Client: The target is a copper(I)-binding protein from Alphaproteobacteria: MTSRRAFTLALGAALCLAAPLGAQGTATETLEIAGGFARASPKVASAGAGFMTIRSLGPADRLIGFRSPICEGPELHTHVNENGMMRMREVEAIEIPANGEAVLEPGGLHLMFIDLASQLVEGETVEVTLQFEQAGEVTLAIPVKGPGAMQ

The starting design is a 65-residue minibinder: MENARRVSREAFERYFLGENITAEEFRREFRKLMAQYPLTEEEKRLLEDDMEYILNFIFQVPQVR

In silico complex, binder last:
């Protein structure tokens, strides 16, 4: 008694969704990500930050995490004002409104690269894989800009 | 360079763990933490840069170039 393989058809359709990688942006069917950058870090720094604008092309979504080879502790953070004092606070997710955007920027929401594996060097790039609740994973490379960069 | 990285990590973790301090208080506490470790002159210079980096990141204080 011989069992035949139920499917031998590998639909080896390599989907050539070649989204350009880099500072200019990345798009999926539902999301557009643009303006990404990280700030250069000092040699001894243990943490760094990344920024970008995430826009929905229709449905709402949530950025629920990310990963990067640059760090061991990827976290989503915001700045909050508590009794006149600014501090960073981790958030569980960043909401992307339907047909709207989430702006990750210095002084606001941001990617936090906790426990850097290597220095963020101006002129290099950092790979980031964003994890969206609906859209899934999106990988992009963002440039490392100066330590005080706003854009 | 291990001591310099430890100072940087400990300073950052204190803010991550929620101490509410001003930029002036941060500088004072950072330097007190530096004094707890044997540091070379190079390590001290690198940590001064790191201190200003953290301040600009947290408090939007202009960095020294």
């Amino acid at each position: 008694m011989t069992s035949r393989r139920a499917f031998t058809l590998a639909l080896g359709a390599a989907l050539c969704l070649a989204a350009p990688l880099g500072a200019q942006g990345t798009a999926t069917e539902t999301l557009e990500i643009a303006g990404g950058f990280a700030r250069a870090s000092p040699k001894v720094a243990s943490a760094g930050a990344g920024f970008m604008t995430i826009r929905s092309l229709g449905p709402a979504d949530r950025l629920i995490g990310f990963r990067s080879p640059i760090c061991e502790g990827p976290e989503l953070h915001t700045h909050v004002n508590e009794n006149g004092m600014m501090r960073m606070r981790e958030v569980e997710a960043i909401e992307i409104p339907a047909n709207g955007e989430a702006v990750l920027e210095p002084g606001g929401l941001h990617l936090m690269f906790i426990d850097l594996a290597s220095q963020l060097v101006e002129g290099e790039t950092v790979e980031v894989t964003l994890q969206f609740e609906q859209a899934g994973e999106v990988t992009l490379a963002i440039p490392v800009k100066g330590p005080g960069a706003m854009q | 360079m291990e001591n310099a990285r430890r100072v940087s990590r400990e300073a950052f973790e204190r803010y991550f763990l929620g101490e509410n301090i001003t930029a002036e208080e941060f500088r004072r506490e950072f330097r007190k933490l530096m004094a707890q470790y044997p540091l070379t002159e190079e390590e001290k210079r690198l940590l001064e840069d790191d201190m200003e980096y953290i301040l600009n990141f947290i408090f939007q204080v202009p960095q020294v170039r």

How does it sit on the target?

Consultant: All the structures and binding changes here come from computer prediction, not measurement. The binder mainly uses helices 1 and 3. Its Ala4, Arg5, Leu46, Leu47 and Asp50 gather around Val44 in a target loop, and its Tyr53 lies along the same loop. Binder Phe12 rests on the target's strand residues Ala47, Met88, Met112 and Ile114, while binder Arg9 forms a salt bridge with target Asp115. Each mutant is compared with the template, meaning the best design so far.

Client: Do Asn56 to Met and Ile58 to Thr improve the fit?

Consultant: No, predicted binding is about unchanged, so the template stays. In helix 3, Met56 trades a glancing contact with target Arg39 for packing against Pro147, and Thr58 meets target Met88 as isoleucine does. Binder Tyr53 gains target Ala40 but loses its hydrogen bond to the Ala47 backbone, so gains and losses may cancel.

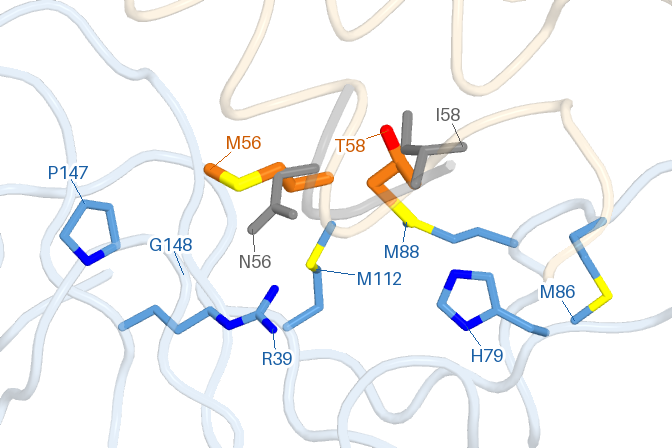
Asn56 to Met and Ile58 to Thr, with old side chains gray, new ones orange and target residues blue, including Arg39, Met88 and Pro147. Dashes in these pictures mark polar contacts in a single prediction; some don't hold up in repeat predictions, and the text doesn't count them.

Client: Does Glu25 to Asp favour binding or disfavour it?

Consultant: Neither, the prediction suggests. This helix 2 position keeps its charge and has no lasting contact with the target in either form.

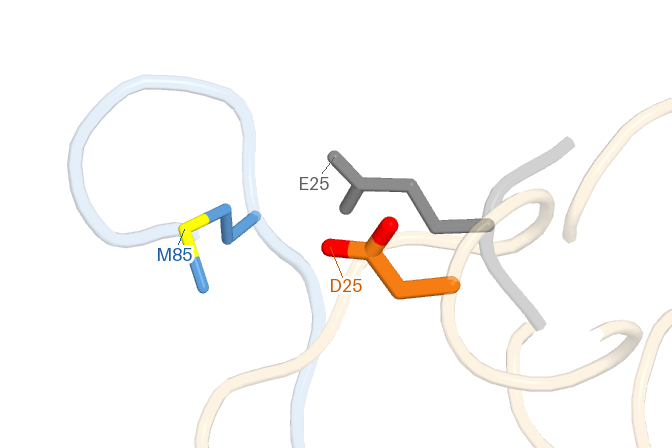
Glu25 to Asp, with target Met85.

Client: Does Asp50 to Glu compromise binding relative to the template?

Consultant: Yes, it is predicted to. Asp50 in helix 3 lies against target Val44 and Ala45, whereas the mutant cannot be placed reliably. The longer side chain may position its charge badly, but there are no new contacts to confirm that.

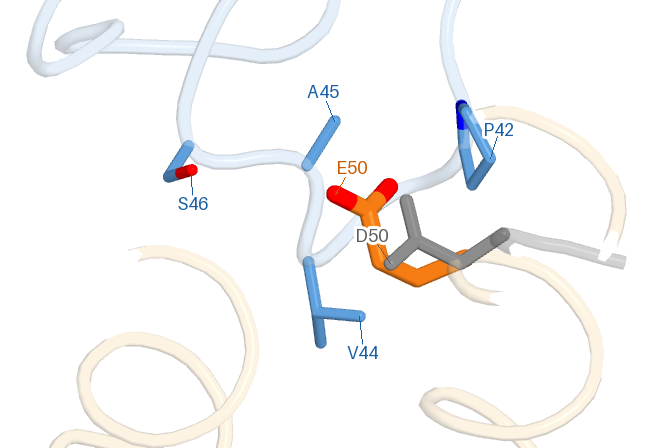
Asp50 to Glu, with target Pro42, Val44, Ala45 and Ser46.

Client: Do Ala4 to Val and Val7 to Ile give better affinity?

Consultant: No, poorer predicted affinity. In helix 1, Ala4 touches target Val44, while Val7 makes no consistent contact. Both substitutions add bulk, which might crowd the loop or the binder's own helices, but the mutant's placement is uncertain and neither can be blamed alone.

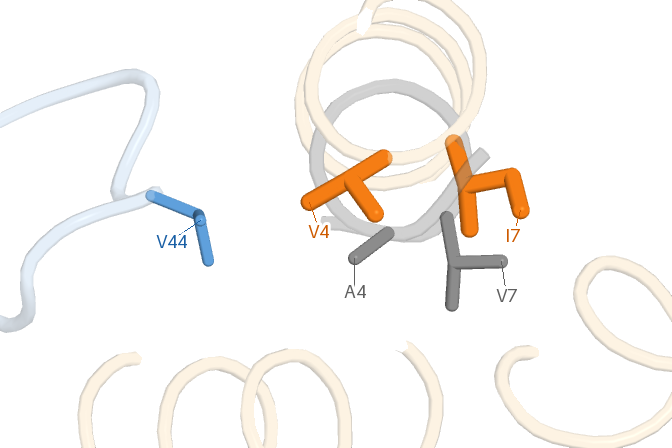
Ala4 to Val and Val7 to Ile, with target Val44.

Client: What happens to binding with Tyr15 to Phe?

Consultant: It is expected to stay level. Tyr15 in helix 1 only grazes target Arg87, and phenylalanine has no steady partner, so the hydroxyl seems to contribute little. The starting design remains the template.

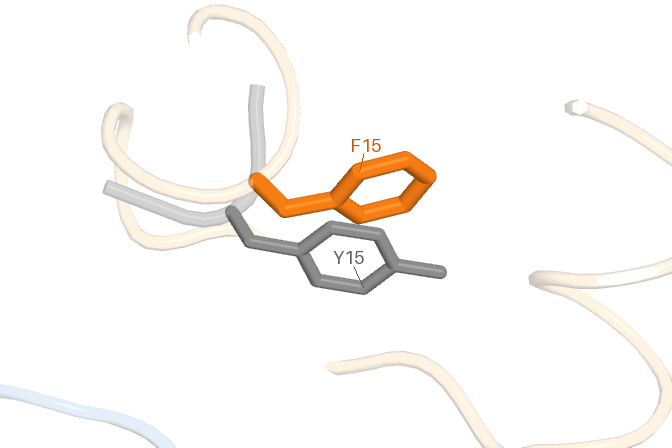
Tyr15 to Phe, with no target residue near enough to draw.

Client: Would Phe16 to Lys hurt how the binder sticks?

Consultant: No, it is predicted to help, and this mutant becomes the template. Phe16 in helix 1 leans on target His77, whereas lysine forms a salt bridge with target Glu75. A positive charge probably suits this acidic spot better than a ring. Binder Gln60 also gains target Met86 and Gly107, though binder Glu13 now sits near the like charge of target Asp115.

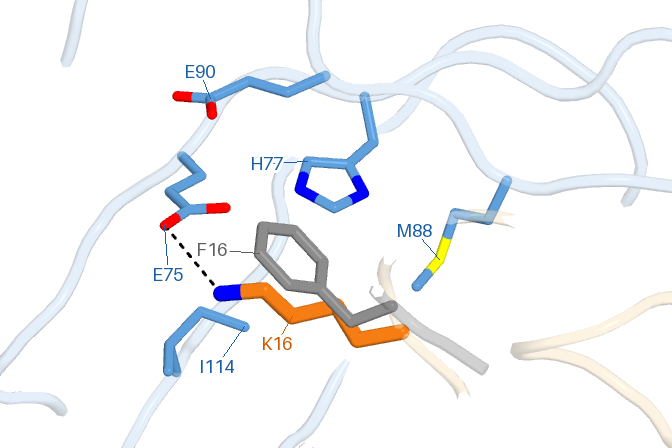
Phe16 to Lys, with target Glu75, His77 and Ile114.

Client: Do Phe12 to Gly and Asp50 to Ala improve complementarity?

Consultant: No, modelled binding worsens greatly, and no dependable pose emerges. Glycine removes the ring covering target Ala47, Met88, Met112 and Ile114, and can loosen a helix. Alanine shortens a side chain that touches target Val44. Losing the hydrophobic packing is a plausible cause, although the pair doesn't isolate it.

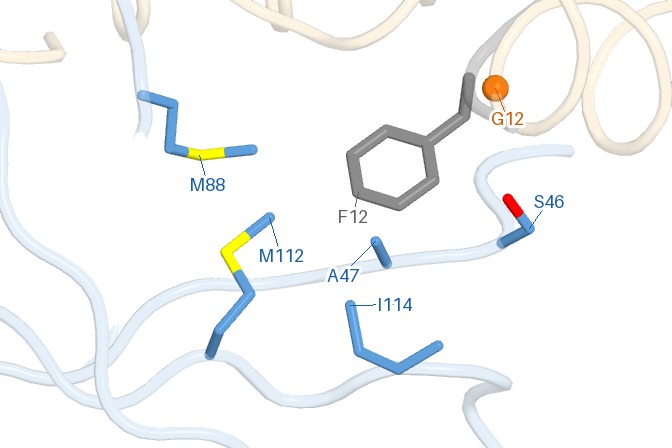
Phe12 to Gly, laid onto the earlier design's pose, with target Ala47, Met88, Met112 and Ile114.

Client: Is Asp50 to Phe favourable or unfavourable?

Consultant: Apparently neither: computed binding is similar, so Asp50 stays. The ring contacts target Pro42 and Ala45 instead of Val44, and binder Ser8 gains hydrogen bonds to target Ser46. On this template, position 50 seems to require neither a negative charge nor a small side chain.

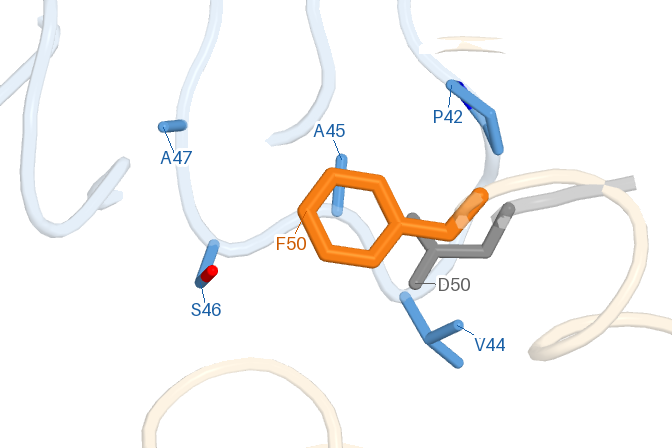
Asp50 to Phe, with target Pro42, Val44 and Ala45.

Client: Do Glu13 to Arg and Leu17 to Gly compromise binding?

Consultant: No, they are a predicted improvement, and both join the template. In helix 1, Arg13 replaces the likely repulsion from target Asp115 with a salt bridge. In the following loop, Leu17 hardly reaches target Met88, while Gly17 makes a backbone-to-backbone hydrogen bond with it, perhaps through glycine's flexibility. Either substitution, or both, could be responsible.

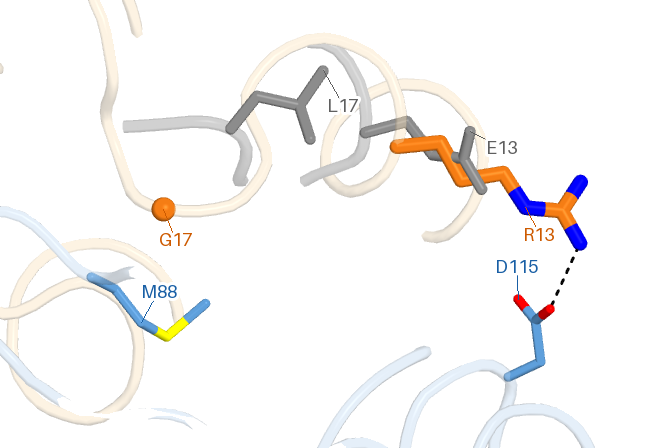
Glu13 to Arg and Leu17 to Gly, with target Met88 and Asp115.

Client: Do Ser8 to Thr and Phe59 to Tyr raise affinity above the template's?

Consultant: No, expected affinity is poorer. Ser8 in helix 1 hydrogen-bonds to target Val44 and Ser46, but Thr8 keeps only the bond from its own backbone to Ser46. In helix 3, Tyr59 still touches target Met88 but lacks Phe59's backbone bond to target His79. Either loss could matter.

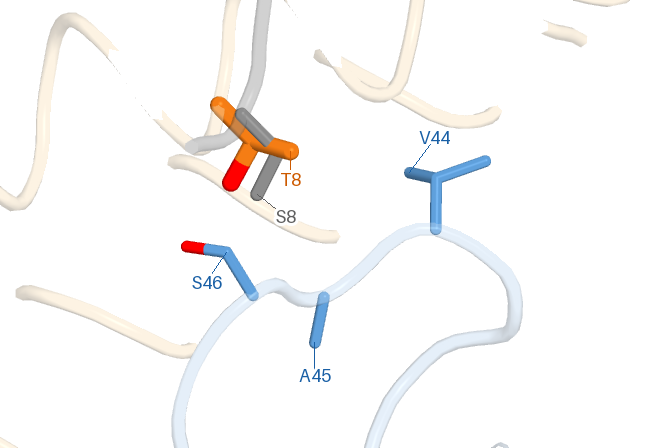
Ser8 to Thr, with target Val44, Ala45 and Ser46.

Client: What happens when the binder carries Phe57 to Leu?

Consultant: Binding probably improves, according to the prediction, and Leu57 is carried forward. By this stage Phe57, in helix 3, lies against target Pro147 and Gly148, with its backbone bonded to Arg39. Leucine instead settles on target Ala47 and Met112, with a backbone bond to His79. Binder Ile58 and Gln60 gain hydrogen bonds to target Met88 and His79 respectively, suggesting that the smaller side chain seats this whole stretch better on the strands.

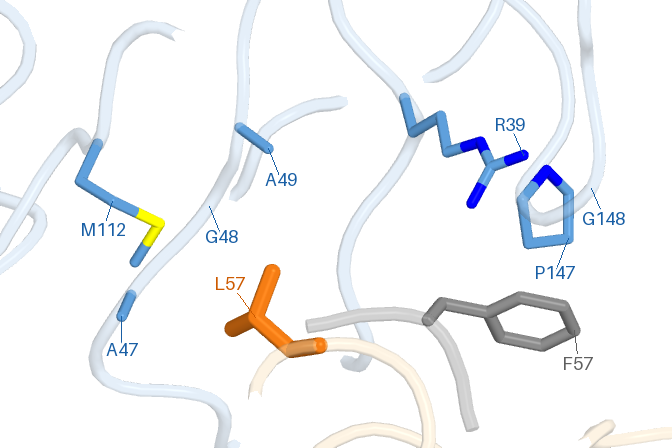
Phe57 to Leu, with target Arg39, Ala47, Met112 and Pro147.

Client: Would Met1 to Lys and Asp50 to Tyr hurt binding?

Consultant: Yes, they are predicted to hurt badly. The terminal Met1 only brushes target Val44, and lysine finds no stable contact. Tyr50 leaves target Val44 for Ala45 and a hydrogen bond to Ser46, while binder Tyr53 loses target Ala45 and its bond to the Ala47 backbone. Tyrosine may displace this neighbour, but the tolerated Phe50 is nearly as large, and a role for Lys1 cannot be excluded.

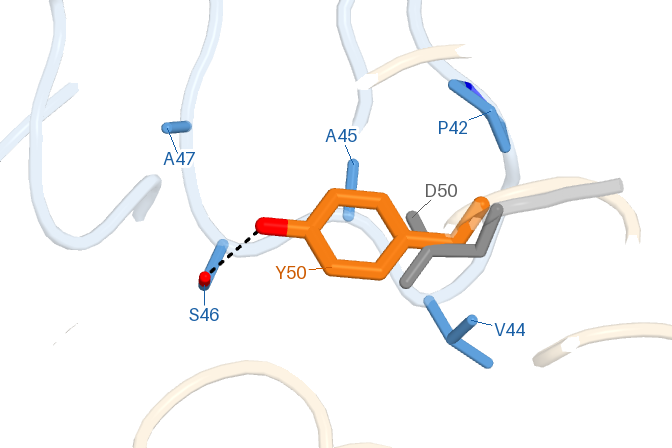
Asp50 to Tyr, with target Val44, Ala45, Ser46 and Ala47.

Client: Do Leu46 to Arg and Ile58 to Thr make a better match with the target?

Consultant: No, computed binding is far worse. In helix 3, Arg46 keeps leucine's contact with target Val44 but brings positive charge beside target Lys43. Thr58 abandons target His79 and Met88 for Gly107 and His110, and binder Leu57 and Gln60 lose their bonds to that same His79. Repulsion and rearrangement may both contribute, though Thr58 also appears in an earlier, neutral pair.

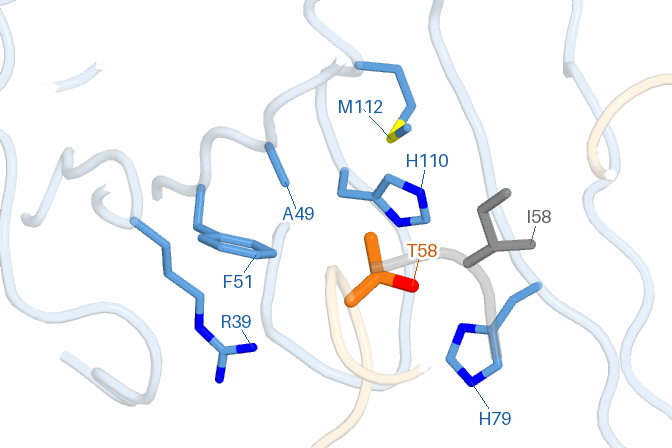
Ile58 to Thr, with the old binder laid onto the new pose, near target His79, His110 and Met112.

Client: Does Ile58 to Leu help binding or hinder it?

Consultant: Neither, as modelled, so Ile58 stays. Leucine preserves the packing against target Met88 and the backbone bonds to His79 and Met88. Either hydrophobic shape seems to serve.

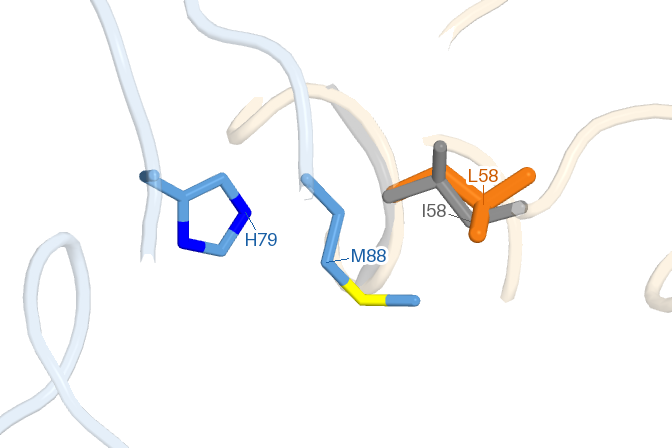
Ile58 to Leu, with target His79 and Met88.

Client: Do Leu46 to Met and Asn56 to Leu compromise binding?

Consultant: Yes, predicted binding weakens. Met46 still touches target Val44, but Leu56 cannot make Asn56's hydrogen bond to target Arg39 and merely skims the surface. That may be the cost, although Met46 could share in it. The earlier neutral mutant with Met56 comes from a template lacking this bond.

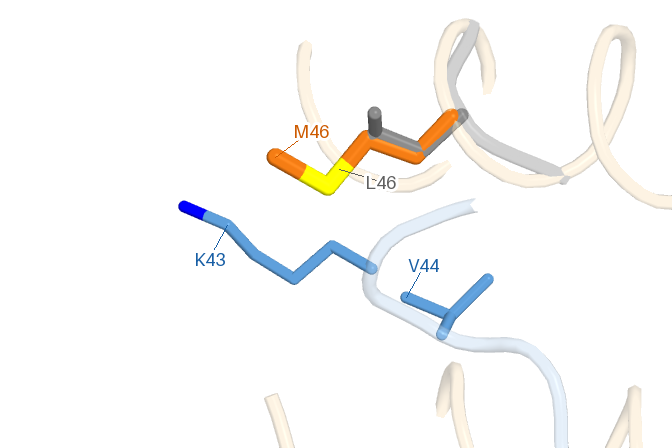
Leu46 to Met, with target Lys43 and Val44.

Client: Does Gln60 to Val give better affinity than the template has?

Consultant: No, much poorer predicted affinity. From the loop after helix 3, Gln60 hydrogen-bonds to target His79 and the Gly107 backbone, and lies against Met86. Short, nonpolar valine scarcely reaches His79 or Gly107. Binder Leu57 and Ile58 also lose packing on target Met112 and Met88 respectively, so glutamine probably anchors the segment.

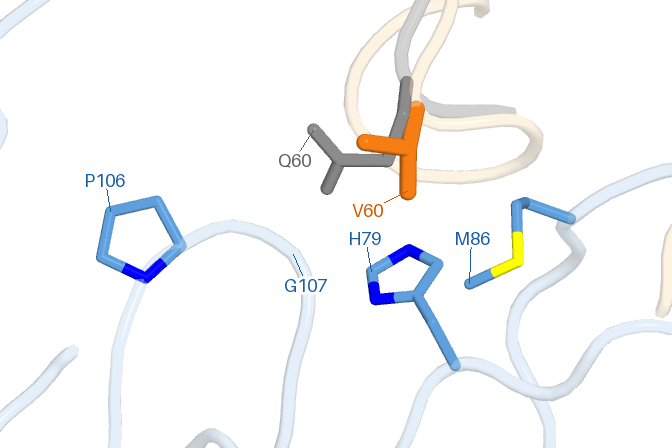
Gln60 to Val, with target His79, Met86, Pro106 and Gly107.

Client: What happens to binding with Asn20 to Glu and Gln63 to Tyr?

Consultant: It is expected to improve, and both loop substitutions are kept. Glu20 gives up Asn20's hydrogen bond and packing with target Arg87, leaving only faint contacts. Tyr63 rests on target Pro147, which glutamine just brushes. Aromatic rings pack well against proline, which may explain the gain, but neither substitution is assessed alone.

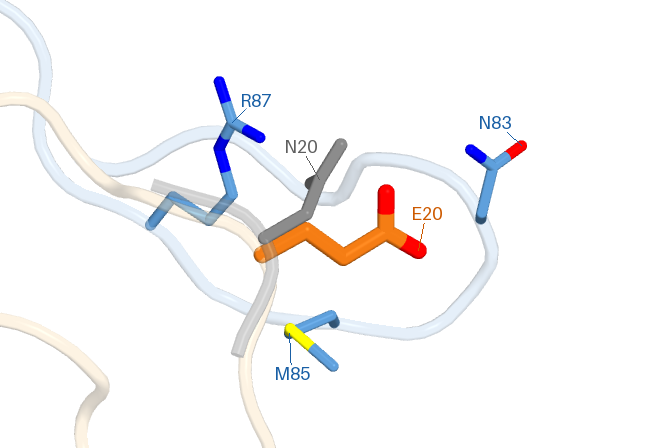
Asn20 to Glu, with target Asn83, Met85 and Arg87.

Client: Which design comes out best overall?

Consultant: That mutant, which carries Arg13, Lys16, Gly17, Glu20, Leu57 and Tyr63. It has a confidently modelled interface and far better predicted binding than the start. Its sequence is: MENARRVSREAFRRYKGGEEITAEEFRREFRKLMAQYPLTEEEKRLLEDDMEYILNLIFQVPYVR

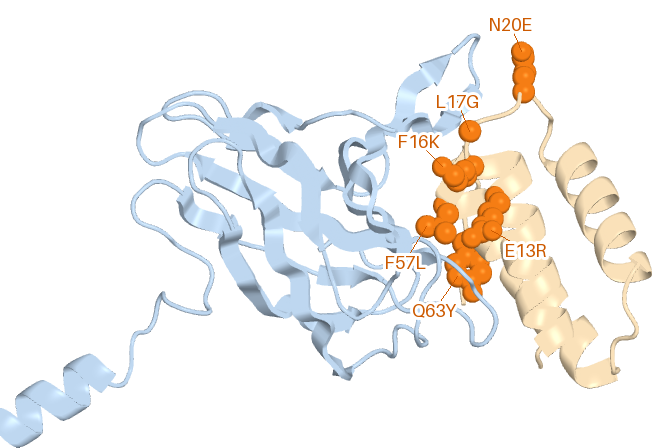
The final complex, with the target pale blue, the binder pale orange and side chains that differ from the start as orange spheres.

Client: So what does this target want from a binder?

Consultant: The predictions favour hydrophobic cover for the target's Ala47, Met88, Met112 and Ile114, supplied by binder Phe12, leucine rather than phenylalanine at 57, and isoleucine or leucine at 58. They favour positive side chains facing target Glu75 and Asp115, with firmer evidence for binder Lys16 than for Arg13, and the long polar reach of binder Gln60 to target His79 and Gly107. Around the target's Val44 loop, they support keeping the binder's small Ala4 and Ser8, nonpolar Leu46 and aromatic Tyr53. Binder Gly17, Asn56 and Tyr63 also look useful, though these and several other preferences rest on paired substitutions or on contacts alone.

They disfavour valine at binder position 60 and glutamate at 50. Judging from pairs only, they also argue against removing the ring at 12, putting tyrosine at 50, or placing positive charge beside target Lys43.